Scientist: How does a nanobody grip a site that mixes exposed backbone, charged side chains and greasy patches? Each polar group it buries gives up water and needs a new partner, while the nonpolar surfaces need a close fit. Our target is a CarD family transcriptional regulator from Bacillota.

Target sequence: MFKVGELIIYSAHGICQIDDICEKTYNGITKKYYVLHPLDNLKLSISTPVNNKAVNMLELLDRNEAKILLNSFHSPGIEWIENNKERTKVYSDIINSGNRKELSKVVNTLLRKKVELELDNKKLLDQDLKLLISVQNILYRELAYSLNTSFESIMEEISNSVHAEVSATV

Starting nanobody: QLQLVESGGGLVQAGGSMRLSCAASGTFEKISIGWHRQAPGKQRELVAKIAEDAEIYDDSVKGRFTISRDNTKNTVYLQMNSLKVEDTAVYYCAAEYGWIWAGPYWGQGTQVTVSS

A model of the two together, with the target as the first chain:
């Protein structure tokens, strides 16, 4: 049960703050609702049932969890799937799970492939790049918040880790 | 592929009402459908979105606009009341799939013009 003032990850809207917990009655049934807003768009007001199972509401990573996740970019990612349709489905399912440990492995894998392709003057497919950007925009902002640093610092550190590891695989 | 068709736009006097409709063809699990608008010289911005029982509104329209859905018709409605000149924009229906997957998928847009 989240409290007023608490920050959480809410679906694709990223970090949101709980503004209120209120009751709403529909068809004679009274339920509790969270009222929340995204930190990156203060003009939005979101109302969602407290037990809405169709939407991921997650506690933010604590500092230690965030450090572990950040350091994981020095380790290998997951297996590269050669078939692009299968890859999109598998990686999208992982991303939609909300498991940050698994999300970071997908980002790691896509970044490593991106760096490898750039060395050959090639680019990621558009669908792979879209997956990468969408996950980066949410995960890196959470890491930045949990580690009390900037999005740009997180991006730079992860980029440096991935470039070092790709260079070391010669 | 998901397709979105908007209808219901037009010209209306300030203080009036208008209802926009967005019919979706095709099916995706865990989709959210909403409305964005783009006023002349401005960037496209979210107006309202509905996903399951959750509703999202921009503060400028909260209390005046109501988003709703009819799952039997795969249609989302935007009831716009107490319209103001500043609500003038092209309104786009948009659908998003999953937590952070691809999207939004855009409709063609419908013009809403509010005259004083």
């Amino acid at each position: 049960m989240f409290k007023v003032g608490e920050l959480i990850i809410y679906s694709a809207h990223g970090i949101c703050q709980i503004d209120d917990i209120c009751e709403k009655t529909y068809n004679g049934i009274t339920k509790k609702y969270y009222v929340l807003h995204p930190l990156d768009n203060l003009k939005l007001s979101i109302s969602t049932p407290v037990n809405n199972k169709a939407v991921n509401m997650l506690e933010l990573l604590d500092r230690n969890e965030a450090k572990i996740l950040l350091n994981s970019f020095h380790s290998p990612g997951i297996e590269w799937i050669e078939n692009n349709k299968e890859r999109t489905k598998v990686y999208s399912d992982i991303i939609n799970s909300g498991n940050r440990k698994e999300l970071s492995k997908v980002v790691n894998t896509l970044l490593r492939k991106k760096v490898e392709l750039e060395l050959d003057n090639k680019k990621l497919l558009d669908q792979d790049l879209k997956l990468l950007i969408s996950v980066q925009n949410i995960l890196y902002r959470e890491l930045a918040y949990s580690l009390n640093t900037s999005f740009e610092s997180i991006m730079e550190e992860i980029s440096n880790s991935v470039h070092a590891e790709v260079s070391a695989t010669v | 592929q998901l397709q979105l068709v908007e209808s219901g736009g037009g010209l209306v006097q300030a203080g009036g009402s208008m209802r926009l409709s967005c019919a979706a063809s095709g099916t995706f699990e865990k989709i959210s459908i909403g409305w964005h608008r783009q006023a002349p010289g401005k960037q496209r911005e979210l107006v309202a979105k509905i996903a399951e029982d959750a509703e999202i509104y921009d503060d400028s329209v909260k209390g005046r606009f109501t988003i709703s859905r009819d799952n039997t018709k795969n249609t989302v409605y935007l009831q716009m009341n107490s319209l103001k000149v500043e609500d003038t924009a092209v309104y786009y229906c948009a659908a998003e799939y999953g937590w952070i997957w691809a999207g939004p998928y855009w409709g063609q847009g419908t013009q809403v013009t509010v005259s004083s």

Colleague: Every structure and outcome here comes from a prediction model, with nothing measured in a lab. Numbering runs sequentially along each chain, following no antibody scheme. Initially, the binder's CDR2 loop pairs with a target strand, and its CDR3 loop reaches a helix.

Scientist: Take the binder edits tryptophan 101 to phenylalanine, alanine 102 to valine and glycine 103 to tyrosine. Only Trp101 has a steady contact, with target Ser92. What happens?

Colleague: The variant outperforms the start in silico and becomes the parent, the design that receives further edits. Phe101 only grazes the target, but Val102 meets target Leu131, and Tyr103 lies against target Thr88 and Gln127, hydrogen bonding to the latter's backbone. Broader helix coverage may explain the joint gain.

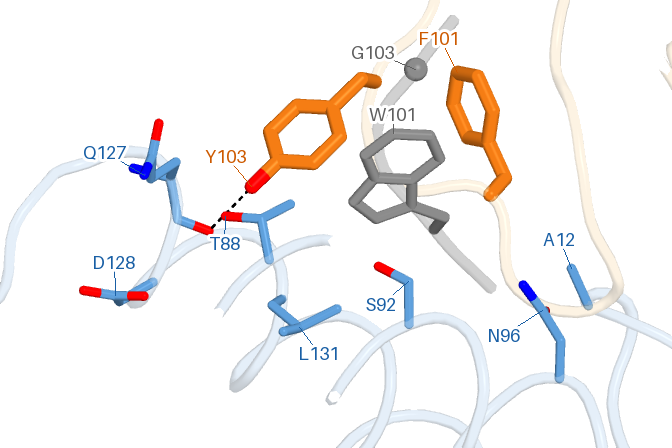
Tryptophan 101 to phenylalanine and glycine 103 to tyrosine near target Ser92 and Gln127, with old side chains gray, new ones orange and target residues blue. These views use one predicted model apiece and draw its polar contacts as dashes; the text follows the consensus of the predictions, so the two can differ.

Scientist: What about tyrosine 57 to glutamate with tyrosine 103 to asparagine? Tyr57 pairs backbones with target Ser45, and Tyr103 has those helix contacts.

Colleague: This is a far poorer predicted binder. Glu57 keeps the pairing, but Asn103 merely brushes target Lys130, and binder Lys62 loses target Ser45. Removing two rings probably costs packing and local support.

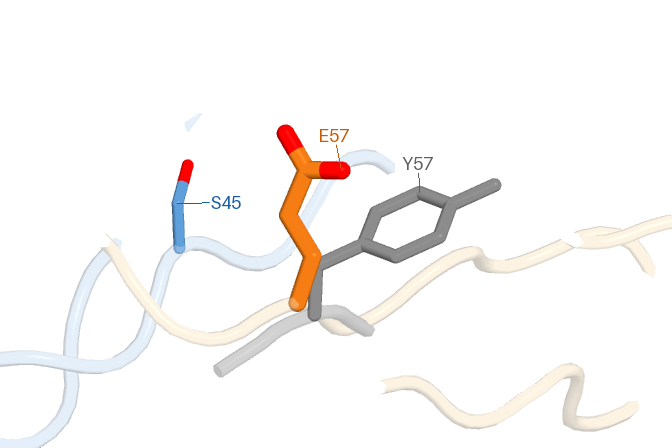
Tyrosine 57 to glutamate beside target Ser45.

Scientist: And aspartate 53 to alanine with alanine 54 to valine? Asp53 forms a salt bridge with target Lys31 and touches Pro49; Ala54 rests on target Thr48.

Colleague: The pair underperforms in silico. Both positions keep their packing, but the salt bridge disappears, as does binder Lys49's hydrogen bond to target His13. Those polar losses may be responsible.

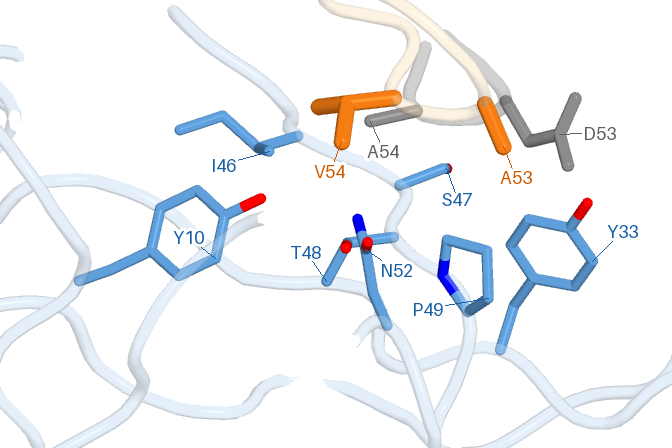
Aspartate 53 to alanine and alanine 54 to valine near target Thr48 and Pro49.

Scientist: Suppose we change alanine 54 to histidine, at target Thr48, and tryptophan 99 to glutamine. Trp99 nestles among target Ile9, Ser11, Leu58, Asn96 and Gly98.

Colleague: That underperforms heavily in silico. His54 still touches target Thr48, while Gln99 retains its backbone hydrogen bonds and adds bonds to target Ala54 and Asn56. These may not repay the lost aromatic packing, though histidine could also contribute.

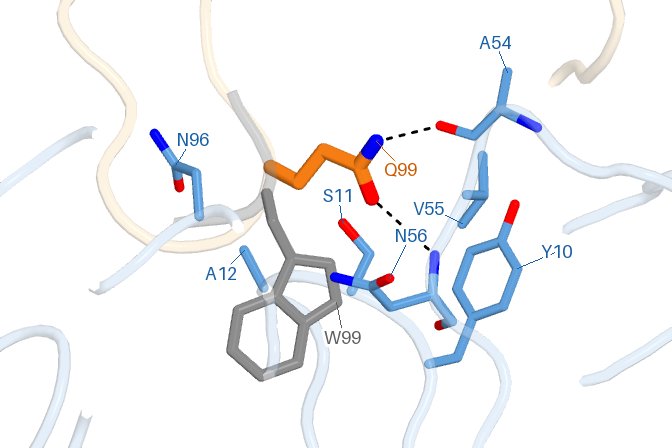
Tryptophan 99 to glutamine near target Ser11, Ala54 and Asn56.

Scientist: How about isoleucine 56 to leucine and isoleucine 100 to phenylalanine? Ile56 contacts target His13, Leu44 and Ile46; Ile100 contacts target Ile95, Ser134 and Ile138.

Colleague: The variant roughly matches the parent in silico and is not kept. Leu56 has the same partners, while Phe100 reaches toward target Ser11 and Leu58. Both sites seem to accept another hydrophobic shape.

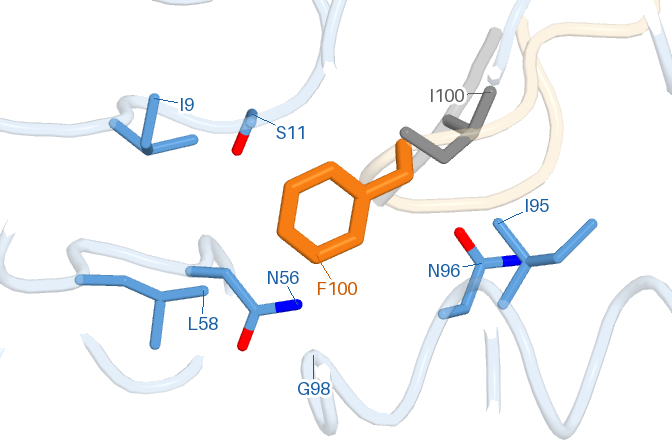
Isoleucine 100 to phenylalanine near target Ser11, Leu58 and Asn96.

Scientist: What of glutamate 55 to arginine with isoleucine 100 to valine? Glu55 hydrogen bonds to target Tyr26, and Ile100 sits by target Ile95 and Ile138.

Colleague: Predicted binding is about level, so the parent stays. Arg55 lies against target Tyr26, and Val100 against target Ala12 and Ile95. Position 55 apparently does not require a negative charge.

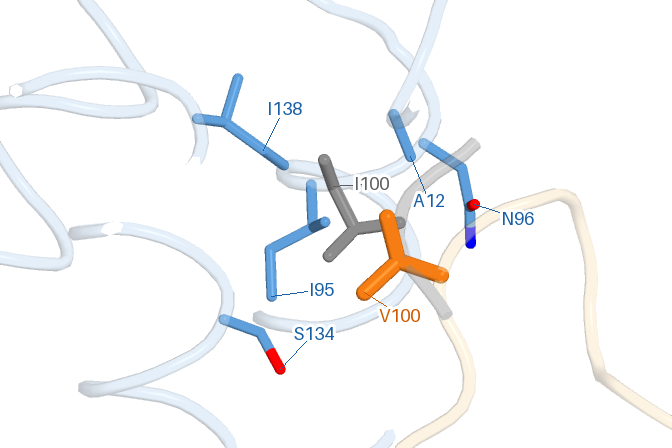
Isoleucine 100 to valine near target Ala12 and Ile95.

Scientist: Consider alanine 51 to histidine, alanine 54 to leucine and tyrosine 103 to arginine. Ala51 skims target Asn52, Ala54 meets target Thr48, and Tyr103 meets target Thr88 and Gln127.

Colleague: It is a much poorer predicted binder. No reliable pose emerges, so contacts cannot explain why. Crowding where the alanines sat is one possibility.

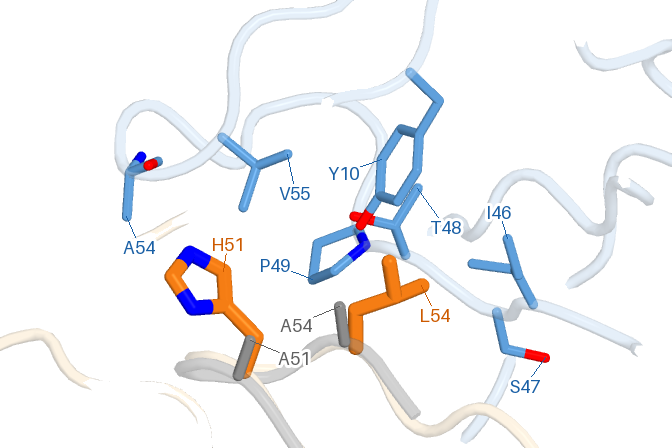
Alanine 51 to histidine and alanine 54 to leucine, overlaid on the parent's pose near target Thr48 and Pro49.

Scientist: And aspartate 58 to isoleucine with tyrosine 97 to glycine? Asp58 pairs its charge with target Lys43, while Tyr97 grazes target Asn96.

Colleague: In silico, it underperforms. Ile58 finds target Leu44, but target Lys43 loses its salt bridges to both binder positions 58 and 45. Gly97 has no stable contact and might also loosen the loop.

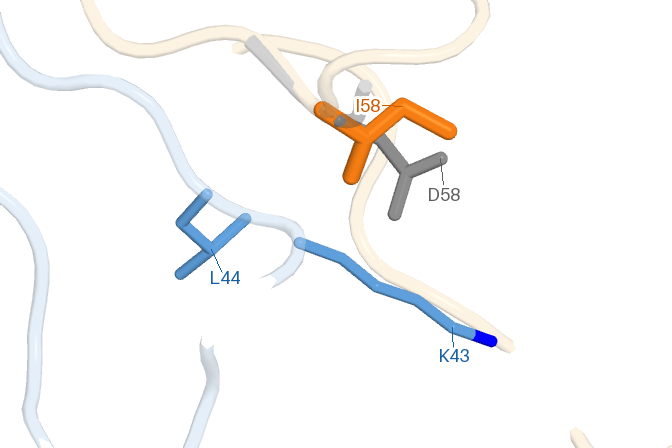
Aspartate 58 to isoleucine beside target Lys43 and Leu44.

Scientist: What about glutamate 55 to tryptophan and tryptophan 99 to phenylalanine? Glu55 bonds to target Tyr26, and Trp99 occupies the patch around target Leu58 and Asn96.

Colleague: This is a better predicted binder and becomes the parent. Trp55 spreads across target Lys24, Tyr26, Tyr33 and Ser47, keeping its backbone pairing. Phe99 trades target Ile9 for Val55 and Asn56. A broad ring plausibly suits the tyrosines and lysine's hydrocarbon stem, although neither edit is isolated.

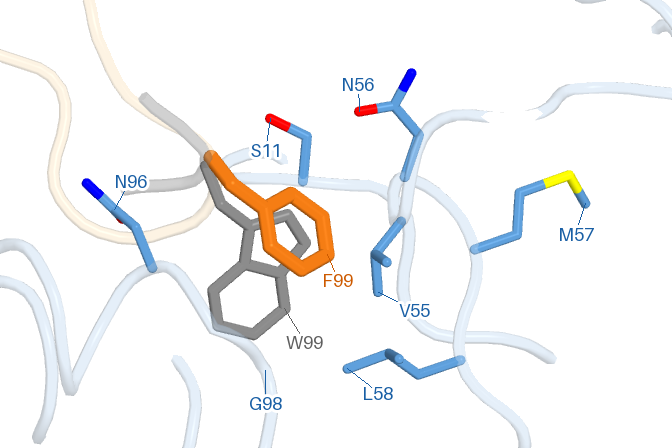
Tryptophan 99 to phenylalanine among target Val55, Asn56, Leu58 and Asn96.

Scientist: From there, take lysine 49 to glutamine, aspartate 53 to leucine and glycine 98 to threonine. Lys49 bonds to target His13, Asp53 bridges to target Lys31, and Gly98 brushes target Asn96.

Colleague: The variant underperforms by a wide margin in silico. That bond and bridge vanish, and binder Phe99 and Ile100 lose their backbone bonds to target Asn96. Threonine may disturb a turn that glycine allows, compounding the CDR2 losses.

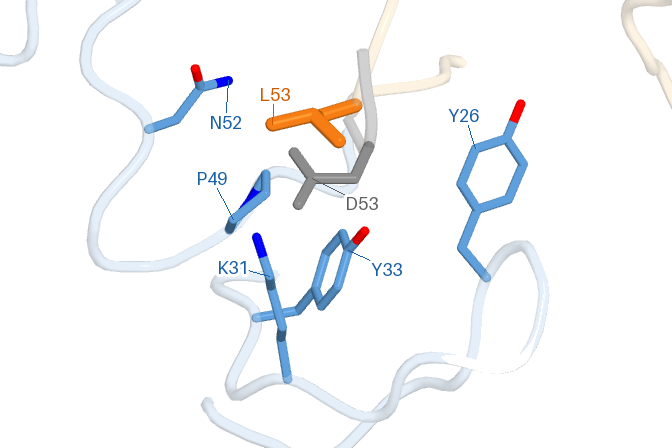
Aspartate 53 to leucine near target Lys31, Tyr33 and Pro49.

Scientist: How do aspartate 53 to phenylalanine, alanine 54 to tyrosine and tryptophan 55 to valine fare? The original trio covers target Tyr26, Lys31, Tyr33 and Thr48.

Colleague: They give a far poorer predicted binder, with no trustworthy placement to interpret. Losing a charge and a broad ring while enlarging position 54 may spoil the fit.

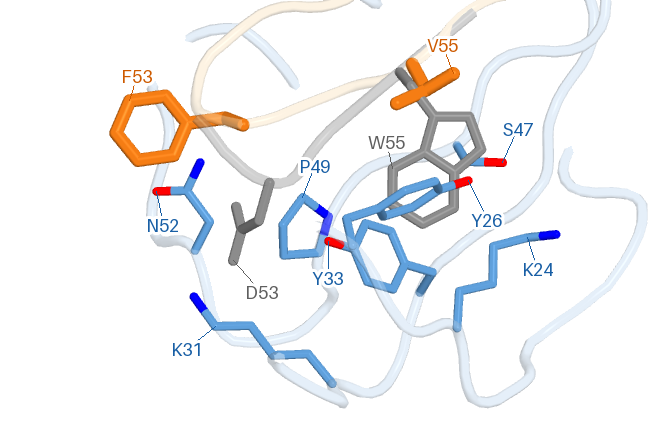
Aspartate 53 to phenylalanine and tryptophan 55 to valine, with target Tyr26, Lys31 and Tyr33.

Scientist: And aspartate 53 to valine with tyrosine 57 to histidine? Their partners include target Lys31 and Ser45, respectively.

Colleague: That underperforms severely in silico. Both keep their backbone bonds, but Val53 cannot form a salt bridge, and target Lys43 loses binder Glu45 and Asp58. Losing charge pairs at both ends of the strand is a plausible cause.

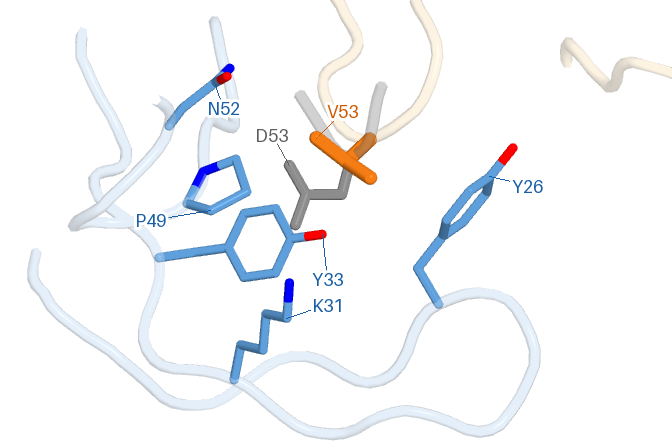
Aspartate 53 to valine near target Lys31 and Pro49.

Scientist: What if aspartate 53 to valine comes with phenylalanine 99 to tryptophan instead? Asp53 holds target Lys31, and Phe99's neighbors include target Val55 and Leu58.

Colleague: It is a poorer predicted binder than the parent. The bridge goes, and Trp99 lacks those two contacts and the backbone pairing with target Ala12. The milder drop hints that His57 carries its own cost in the previous variant.

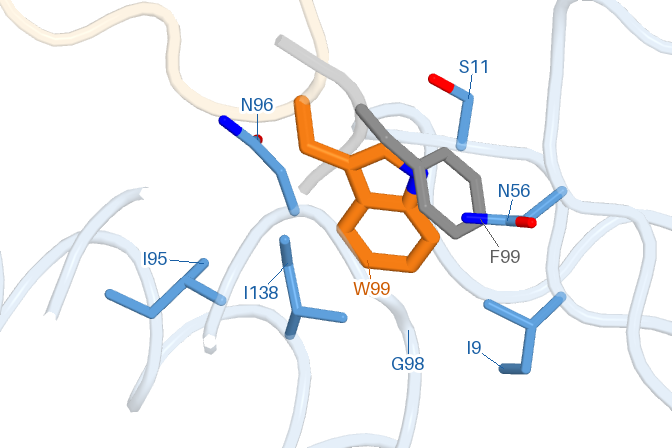
Phenylalanine 99 to tryptophan near target Ile9, Ser11 and Asn96.

Scientist: Consider phenylalanine 99 to glycine and phenylalanine 101 to threonine. Phe99 fills that same patch, and in this parent Phe101 lies against target Ser92, Lys130, Leu131 and Ser134.

Colleague: The variant underperforms in silico. Gly99 scarcely reaches the target, and Thr101 has no lasting contact. Binder Val102 picks up target Lys130 and Leu131, apparently too little to replace two rings.

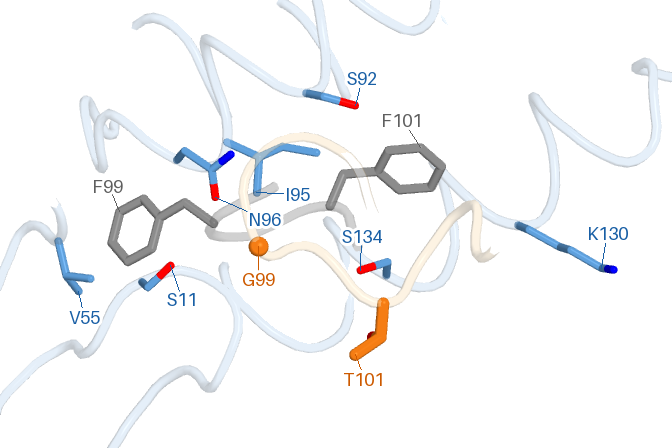
Phenylalanine 99 to glycine and phenylalanine 101 to threonine near target Val55, Asn96 and Ser134.

Scientist: What about tryptophan 55 to threonine and isoleucine 56 to serine? Trp55 covers target Tyr26 and Tyr33, and Ile56 meets target His13, Leu44 and Ile46.

Colleague: A much poorer predicted binder results. Thr55 retains only its backbone pairing, and Ser56 loses target His13. Strand pairing seems to need substantial nonpolar packing around it.

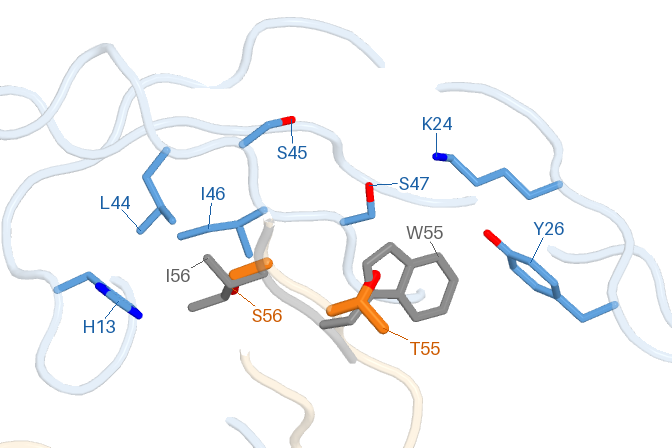
Tryptophan 55 to threonine and isoleucine 56 to serine near target His13, Tyr26 and Ile46.

Scientist: Take aspartate 53 to glycine, isoleucine 100 to aspartate and tyrosine 103 to asparagine. Asp53 bridges to target Lys31, Ile100 touches target Ile95 and Ile138, and Tyr103 now just skims target Gln127.

Colleague: This underperforms in silico, and the pose shifts. Gly53 loses the bridge, Asp100 has no steady partner, and Asn103 stays peripheral. A carboxylate probably suits the target's isoleucines poorly, though the movement blurs individual effects.

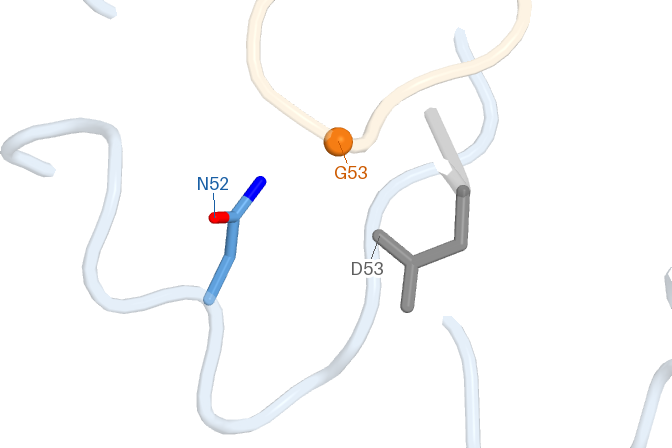
Aspartate 53 to glycine near target Asn52, with the parent overlaid on the variant's pose.

Scientist: And isoleucine 50 to leucine, tyrosine 57 to phenylalanine and phenylalanine 101 to asparagine? Their partners include target Tyr26, Ser45 and Leu131, respectively.

Colleague: In silico, the variant greatly underperforms. Phe57 keeps its backbone bond, but Leu50 hardly reaches target Tyr26 and Asn101 disengages. Binder Tyr97 gains hydrogen bonds to target Lys89 and Asp93, which seemingly cannot offset the lost packing.

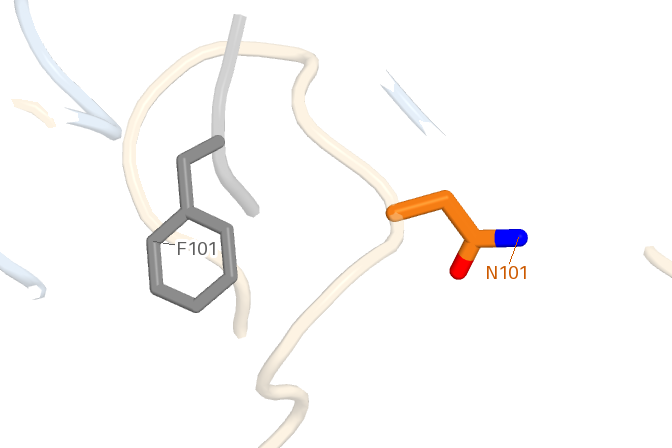
Phenylalanine 101 to asparagine, with the parent overlaid on the variant's pose and no target residue near enough to draw.

Scientist: How about lysine 49 to arginine and isoleucine 100 to methionine? Lys49 bonds to target His13, and Ile100 rests on target Ile95 and Ile138.

Colleague: It is a comparable predicted binder, and the parent stays. Both new residues keep those contacts, probably because one still donates hydrogen bonds and the other remains hydrophobic.

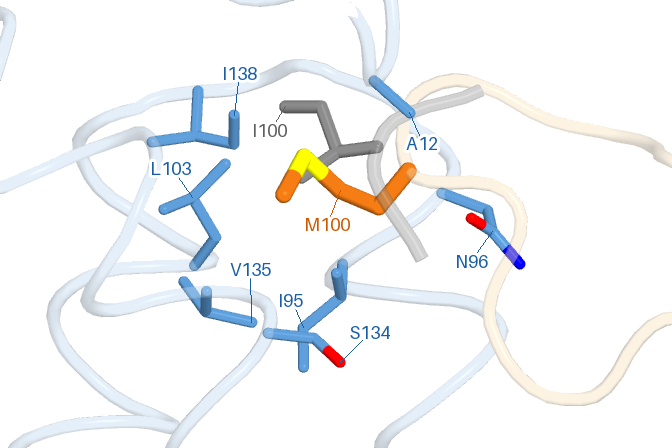
Isoleucine 100 to methionine near target Ile95 and Ile138.

Scientist: Which design is best overall?

Colleague: The parent carrying Trp55, Phe99, Phe101, Val102 and Tyr103. It is a far better predicted binder than the start, with a confidently modelled interface.

Its sequence: QLQLVESGGGLVQAGGSMRLSCAASGTFEKISIGWHRQAPGKQRELVAKIAEDAWIYDDSVKGRFTISRDNTKNTVYLQMNSLKVEDTAVYYCAAEYGFIFVYPYWGQGTQVTVSS

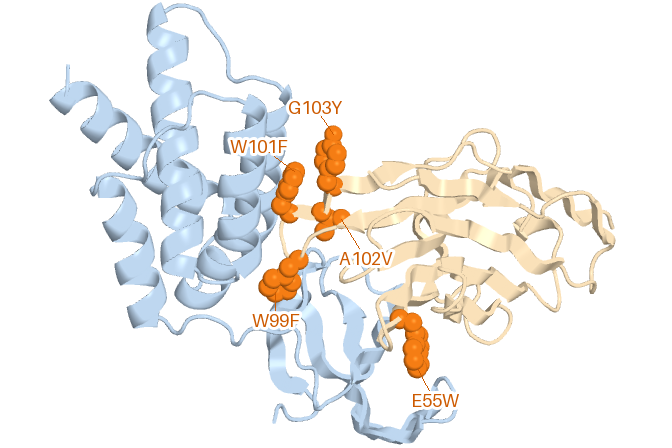
The final complex, with the target pale blue, the binder pale orange and side chains that differ from the start as orange spheres.

Scientist: So what does this target want from a binder?

Colleague: The edits come in groups, so individual preferences are inferences. The predictions favor backbone pairing from binder positions 55, 57 and 59 to target Ser47, Ser45 and Lys43, supported by a broad aromatic at 55 and a branched hydrophobe at 56. They favor acids at binder 53 for target Lys31 and at binder 45 and 58 for target Lys43, plus lysine or arginine at 49 for target His13. In CDR3, they favor phenylalanines at 99 and 101 flanking a hydrophobe at 100, with the backbone bonded to target Asn96.

They disfavor removing the acids at 53 or 58, enlarging binder Ala54, or replacing the packed hydrophobes with small or polar residues. Binder Tyr57 is also worth keeping: every variant that replaces it is a far poorer predicted binder, although its own contacts do not explain why.